How can a binder grip a surface where positively charged arginines lie among greasy leucines and isoleucines? That is the problem this site on the bacterial RNA-binding protein KhpA poses for a nanobody. All structures and outcomes here come from computer prediction, not laboratory measurement.

Target sequence: MTTTSSGLVTMLETLVKAFVDHPDSVQASEGSRLDALVVELKVDPEDLGRVIGRQGRTARALRTLVGLAGQKTGKRIILQILE

Starting nanobody: QVQLQESGGGLVQAGGSLRLSCAASGSIFGIVDEGWYRQAPGKQRELVAAISSDGNILYANSVKGRFTISRDNAANTVYLQMNSLKPEDTAVYYCNVYIERYGLTIHEYWGQGTQVTVSS

The two are predicted to dock like this:
Amino acid sequence: MTTTSSGLVTMLETLVKAFVDHPDSVQASEGSRLDALVVELKVDPEDLGRVIGRQGRTARALRTLVGLAGQKTGKRIILQILE
Amino acid sequence: QVQLQESGGGLVQAGGSLRLSCAASGSIFGIVDEGWYRQAPGKQRELVAAISSDGNILYANSVKGRFTISRDNAANTVYLQMNSLKPEDTAVYYCNVYIERYGLTIHEYWGQGTQVTVSS
């Protein structure tokens, strides 16, 4: 049973590494603030477009998955993609 | 710039209802998550309810079944319907919004707060 946010970071990194050109540059981390988990994702600048996707569709899909995976925490889940 | 304005607070008898509104104005590009927090005197600010852009909803255990969060995307407004109010619900209620710019930077905004007082 894994209800921790560390599993969330691992899931996100694994998923993003699967579709970017520079998987070794993929880093995810988390922090807490007022019952929110802020998950930060950093990728190679050349992969930003791929991670965001056309009209932001990929970023929204990632945020939906991260939010779903984080539901057990009882916290708001905010995905921030760093430039 | 984004500004949030809460409204709908006031005095109500225990068992009563109030509907809070939080209207967002200014340069709104993409709303990621909207929520309500509350803070009673001498207490820490605590999450009451949140709704994501995808419709995922979270409630504090103390308000489940009594409070309902909803959103009107066209009006950039989030609502908190508060039923079966109890004296322990007395607090200043704050709207909190996370807004993204093009999938990247997320900005956090807070409203000024609206007082809810529930008398016994």

Numbering runs sequentially along each chain rather than following an antibody scheme. Residues belong to the nanobody unless marked as the target's. Each variant is built on, and compared with, the current lead, initially the starting nanobody.

## Variant 1

Problem: In CDR3, Y98 packs against target R76 and I78, and L104 against target I52. What does Y98G+L104S do?

Solution: It badly underperforms in silico, with no reliable pose. Removing two large packing groups probably costs too much contact.

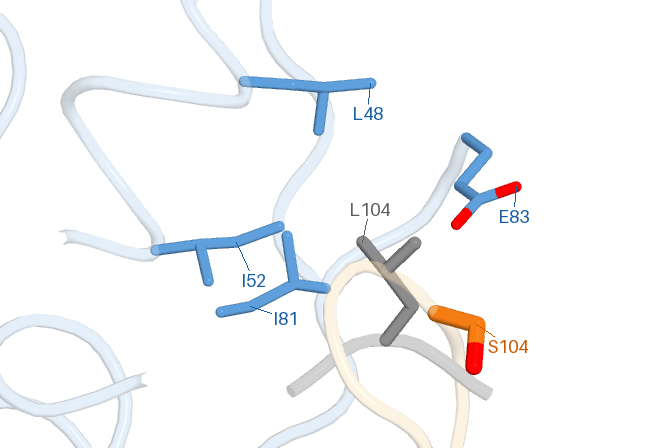
L104S near target L48, I52, I81 and E83, with the old side chain gray, the new orange and target residues blue. The close-ups each come from a single predicted structure, whose polar contacts are dashed; the discussion ignores those that don't recur across predictions.

## Variant 2

Problem: L104 touches target I52, and CDR3's E108 forms a salt bridge with target R33. How does L104I+E108Q fare?

Solution: Reduced affinity is expected, and the pose is uncertain. Neutral glutamine cannot keep the salt bridge, though isoleucine's branching may also matter.

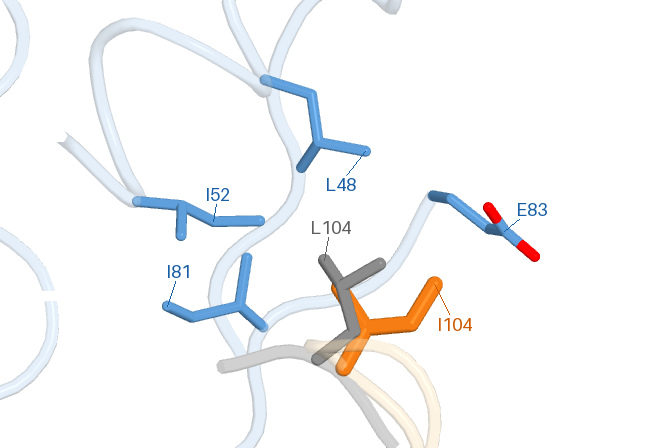
L104I near target L48, I52, I81 and E83.

## Variant 3

Problem: Y98 rests on target R76 and I78, while CDR3's T105 grazes target Q80, I81 and E83. What about Y98R+T105S?

Solution: The variant underperforms severely in silico and lacks a dependable pose. Placing arginine beside target R76 plausibly causes repulsion.

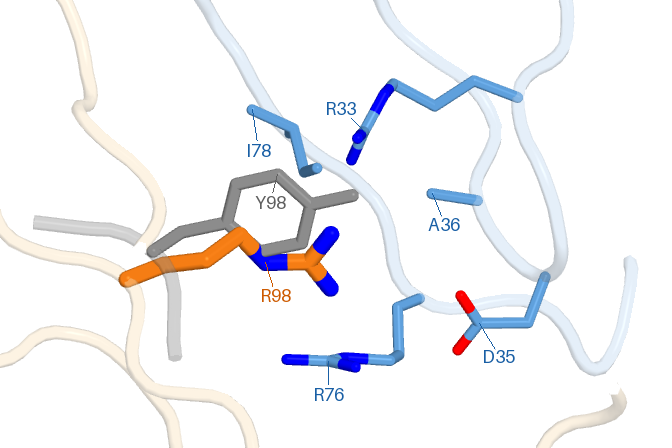
Y98R with target R33, D35, A36, R76 and I78.

## Variant 4

Problem: In CDR3, N96 hydrogen-bonds to target R76, and G103 brushes target A59 and I81. What follows from N96Y+G103Y?

Solution: The pair is expected to reduce affinity. No clear placement emerges, perhaps because asparagine's bond is lost.

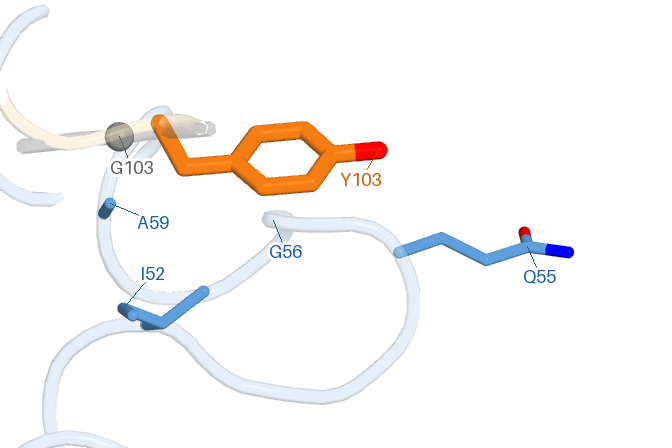
G103Y near target I52, Q55, G56 and A59.

## Variant 5

Problem: In CDR2, S53 makes no lasting contact, while L58 lies against target G74, K75 and R76. How does S53T+L58K compare?

Solution: It underperforms in silico, without a trustworthy pose. Lysine may sit poorly beside two positive target residues.

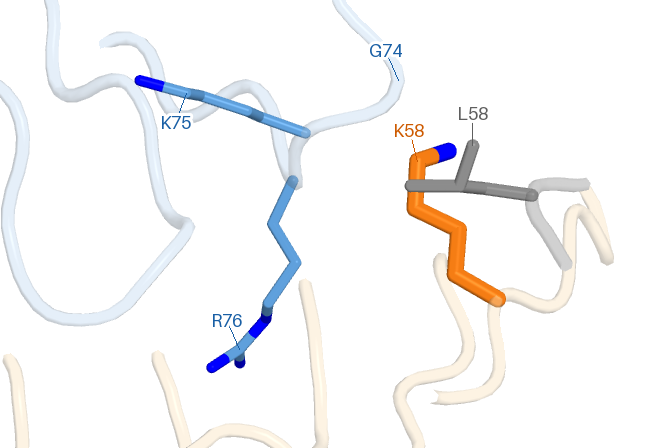
L58K with target G74, K75 and R76.

## Variant 6

Problem: CDR1's G35 skims target R76, to which N96 hydrogen-bonds. What does G35T+N96W do?

Solution: Affinity is expected to fall sharply, and the pose is unresolved. Both larger side chains could crowd that arginine.

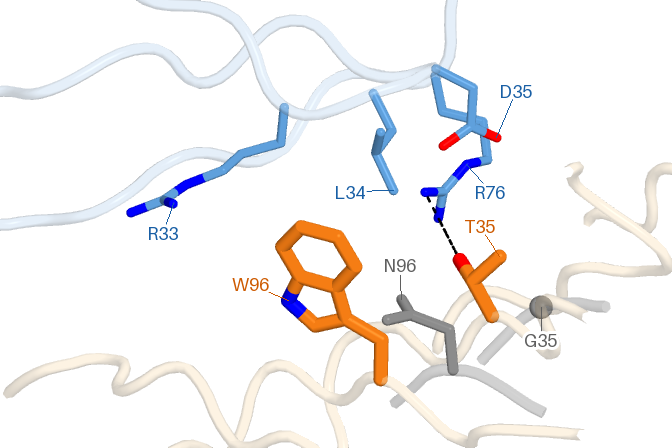
N96W and G35T with target R33, L34, D35 and R76.

## Variant 7

Problem: G35 just reaches target R76, and CDR3's E100 grazes target R63. What happens with G35Q+E100W?

Solution: This pair greatly underperforms in silico, leaving no credible pose. Crowding at position 35 or losing a negative charge near target R63 could be responsible.

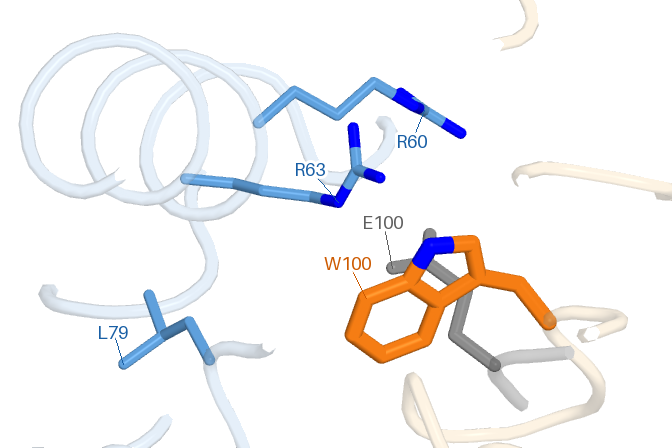
E100W near target R60, R63 and L79.

## Variant 8

Problem: Y98 contacts target R76 and I78, and L104 contacts target I52. How does Y98P+L104F fare?

Solution: A large reduction in affinity is expected, with no settled pose. Proline removes the aromatic ring and may distort the backbone, though phenylalanine's share is unknown.

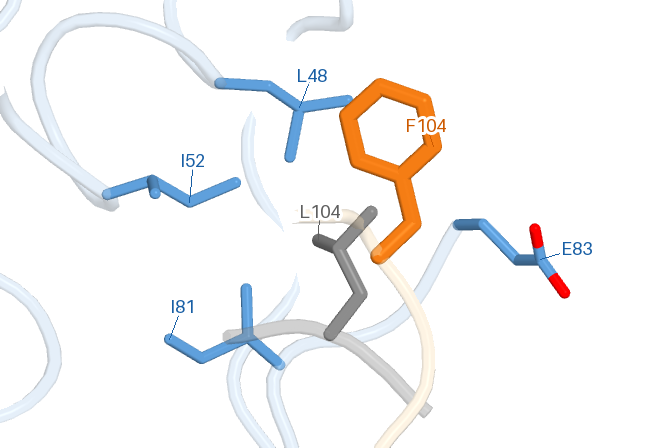
L104F near target L48, I52, I81 and E83.

## Variant 9

Problem: G35 and N96 both adjoin target R76, the latter through a hydrogen bond. What about G35Y+N96Y?

Solution: It underperforms in silico by a wide margin. The pose is indeterminate, but two rings probably overfill the space around that arginine.

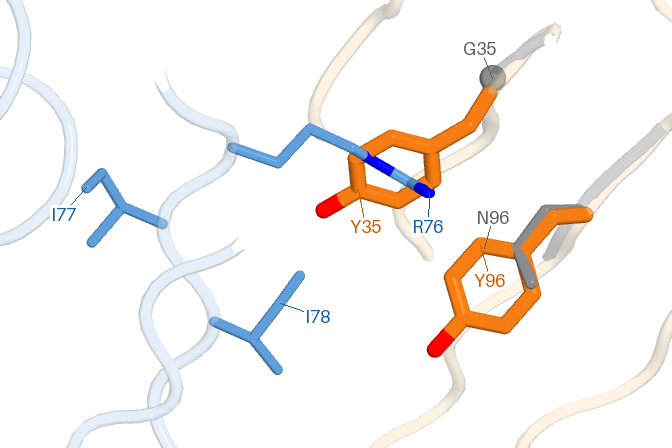
N96Y and G35Y, overlaid on the earlier design's pose, with target R76, I77 and I78.

## Variant 10

Problem: CDR2's D54 touches and hydrogen-bonds to target T64, while L104 meets target I52. What does D54G+L104I do?

Solution: It is expected to reduce affinity and yields no firm pose. Glycine gives up the side-chain bond, but L104I, shared with variant 2, could also contribute.

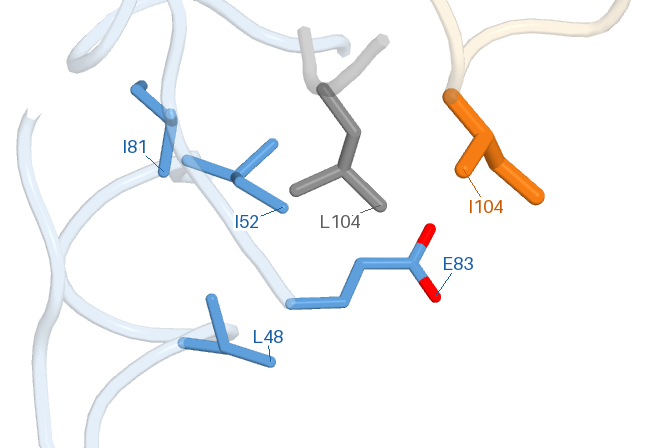
L104I, overlaid on the earlier design's pose, near target L48, I52, I81 and E83.

## Variant 11

Problem: G103 lightly touches target A59 and I81, and CDR3's I106 packs against target I78 and Q80. How does G103T+I106Y compare?

Solution: The variant underperforms in silico, its placement uncertain. Tyrosine may be too bulky against this target strand.

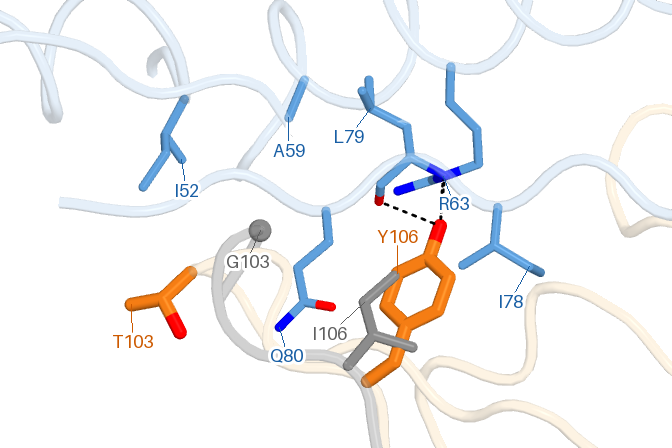
I106Y and G103T with target I52, A59, R63, I78, L79 and Q80.

## Variant 12

Problem: CDR2's N56 brushes target Q71, and I106 leans on target I78 and Q80. What follows from N56R+I106G?

Solution: Affinity is expected to drop. Without a reliable pose, the contacts cannot show which mutation is responsible.

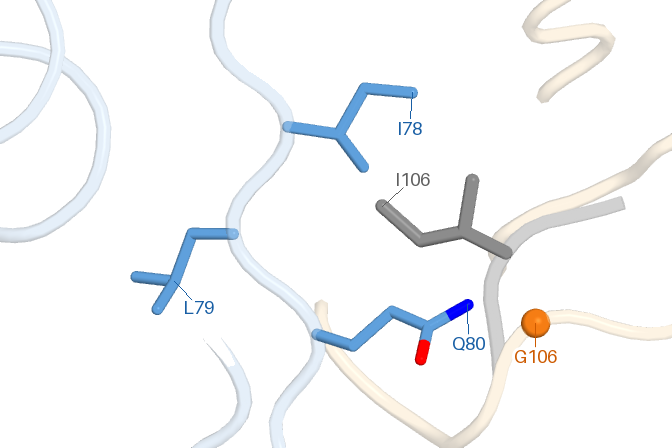
I106G with target I78, L79 and Q80.

## Variant 13

Problem: CDR2's S52 has no persistent contact, and T105 skims target Q80, I81 and E83. What does S52D+T105Y do?

Solution: It outperforms in silico and becomes the current lead. Y105 hydrogen-bonds to target E83, while D52 still lacks a stable partner. Tyrosine's longer reach may explain the gain, although neither mutation is tested alone.

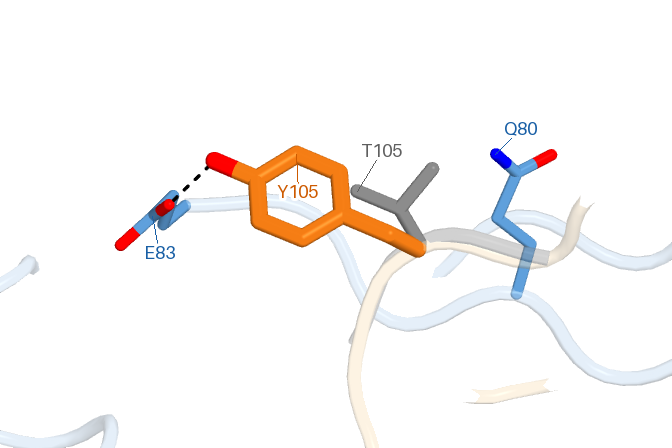
T105Y with target Q80 and E83.

## Variant 14

Problem: CDR1's E34 grazes target R76, and I106 packs against target I78 and Q80. How does E34V+I106G fare?

Solution: The pair is expected to enhance affinity, and both mutations carry forward. V34 remains peripheral, but G106 forms a backbone hydrogen bond with target Q80. D33 and D52 gain salt bridges to target R63, while Y37 loses packing on target R76, and L104 on target I52 and I81.

Glycine may let the backbone approach more closely. Since I106G also appears in variant 12, its value may depend on the accompanying mutations.

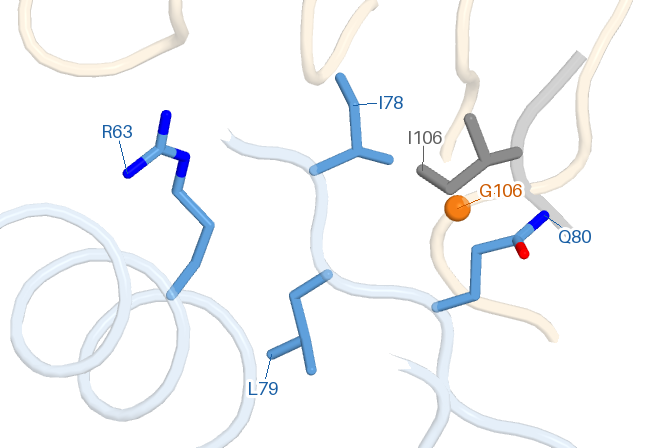
I106G with target R63, I78, L79 and Q80.

## Variant 15

Problem: G103 just reaches target L48, and L104 now has no consistent contact. What about G103R+L104S?

Solution: Outperforming in silico, it becomes the current lead. R103 packs against target L48, S104 brushes target I52 and I81, and H107 gains contact with target L82. Arginine's long carbon stem plausibly supplies packing, while the disengaged leucine is probably cheap to replace.

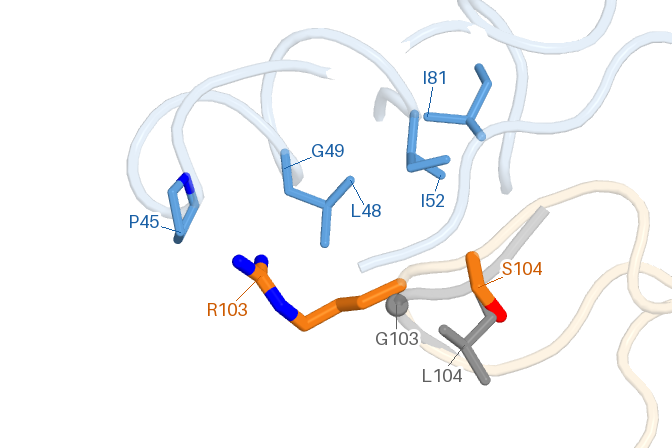
G103R and L104S with target P45, L48, G49, I52 and I81.

## Variant 16

Problem: R103 rests on target L48. Y105 now packs against target A59, R60, R63, L79 and I81, and shares a backbone hydrogen bond with the last. What does R103N+Y105L do?

Solution: It is expected to reduce affinity greatly. N103 only grazes target I52, and L105 shifts to target I81, L82 and E83. D33 and D52 lose their salt bridges to target R63, although E100 gains one and V32 and L58 add packing. The smaller side chains probably cannot anchor CDR3 in the same position.

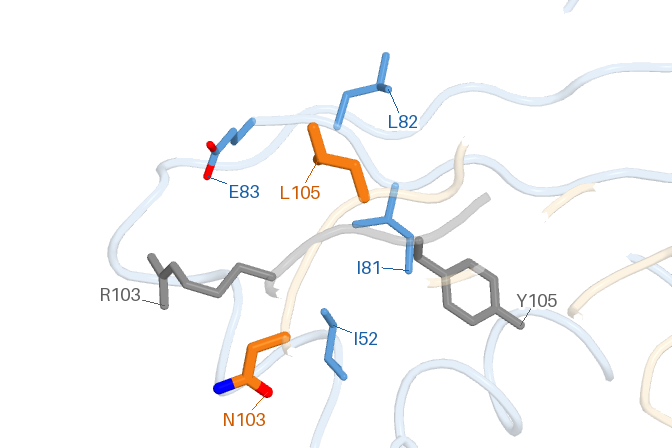
Y105L and R103N with target I52, I81, L82 and E83, the old binder overlaid on the new pose.

## Variant 17

Problem: CDR2's A50 packs against target R76, which N96 holds through backbone and side-chain hydrogen bonds. How does A50I+N96G compare?

Solution: It drastically underperforms in silico, with no convincing pose. Isoleucine may crowd the arginine while glycine removes one of its partners.

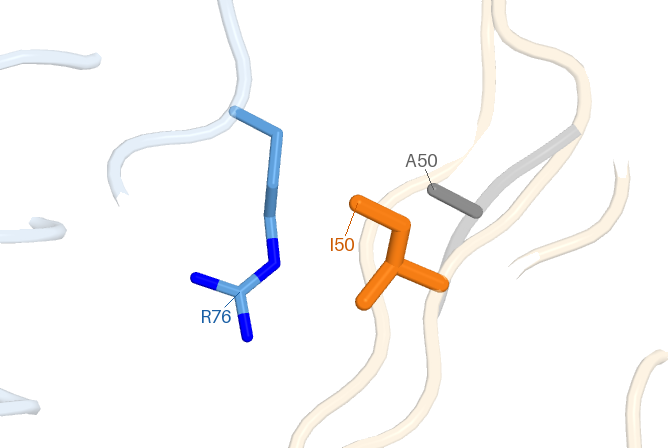
A50I beside target R76.

## Variant 18

Problem: N96 bonds to target R76, while Y98 hydrogen-bonds to target R33 and packs against target R76, I78 and Q80. What happens with N96Q+Y98R?

Solution: A steep loss of affinity is expected. Q96 makes no lasting contact, and R98 still touches target I78 but brings positive charge near target R76. D33 loses both salt bridges and its packing. S53 and D54 gain bonds to target R63, and R103 meets target E83, but repulsion and lost bonds around target R76 probably outweigh these additions.

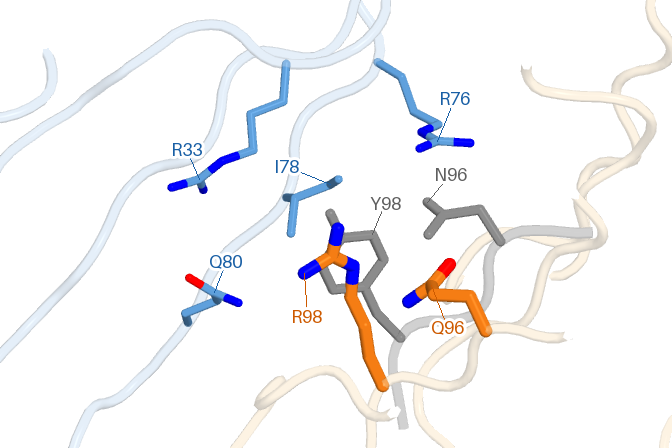
Y98R and N96Q with target R33, R76, I78 and Q80.

## What this target wants

The best design overall is variant 15, carrying E34V+S52D+G103R+L104S+T105Y+I106G. It far outperforms the starting nanobody in silico, and its interface is confidently predicted.

Final sequence: QVQLQESGGGLVQAGGSLRLSCAASGSIFGIVDVGWYRQAPGKQRELVAAIDSDGNILYANSVKGRFTISRDNAANTVYLQMNSLKPEDTAVYYCNVYIERYRSYGHEYWGQGTQVTVSS

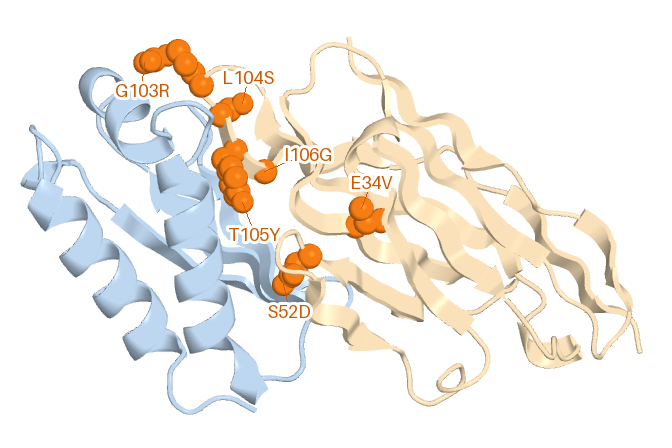
The final complex, with the target pale blue, the binder pale orange and side chains that differ from the start as orange spheres.

The predictions favor a close fit around target R76: hydrogen bonds from N96 and Y37, a salt bridge from D33, packing from Y98, L47 and L58, and small residues at G35 and A50. They also favor acidic partners for other target arginines, with D33 and D52 facing R63, E100 facing R60 and E108 facing R33. D54 hydrogen-bonds to target T64, while framework Y37 and W110 cover target L34.

In CDR3, the modelled interface favors a long side chain at 103, an aromatic ring at 105, and backbone bonds from Y105 and G106 to target I81 and Q80. The predictions discourage replacing N96 or Y98, enlarging G35 or A50, and adding positive charge near target R76. Because every variant pairs two mutations, these individual preferences remain inferences.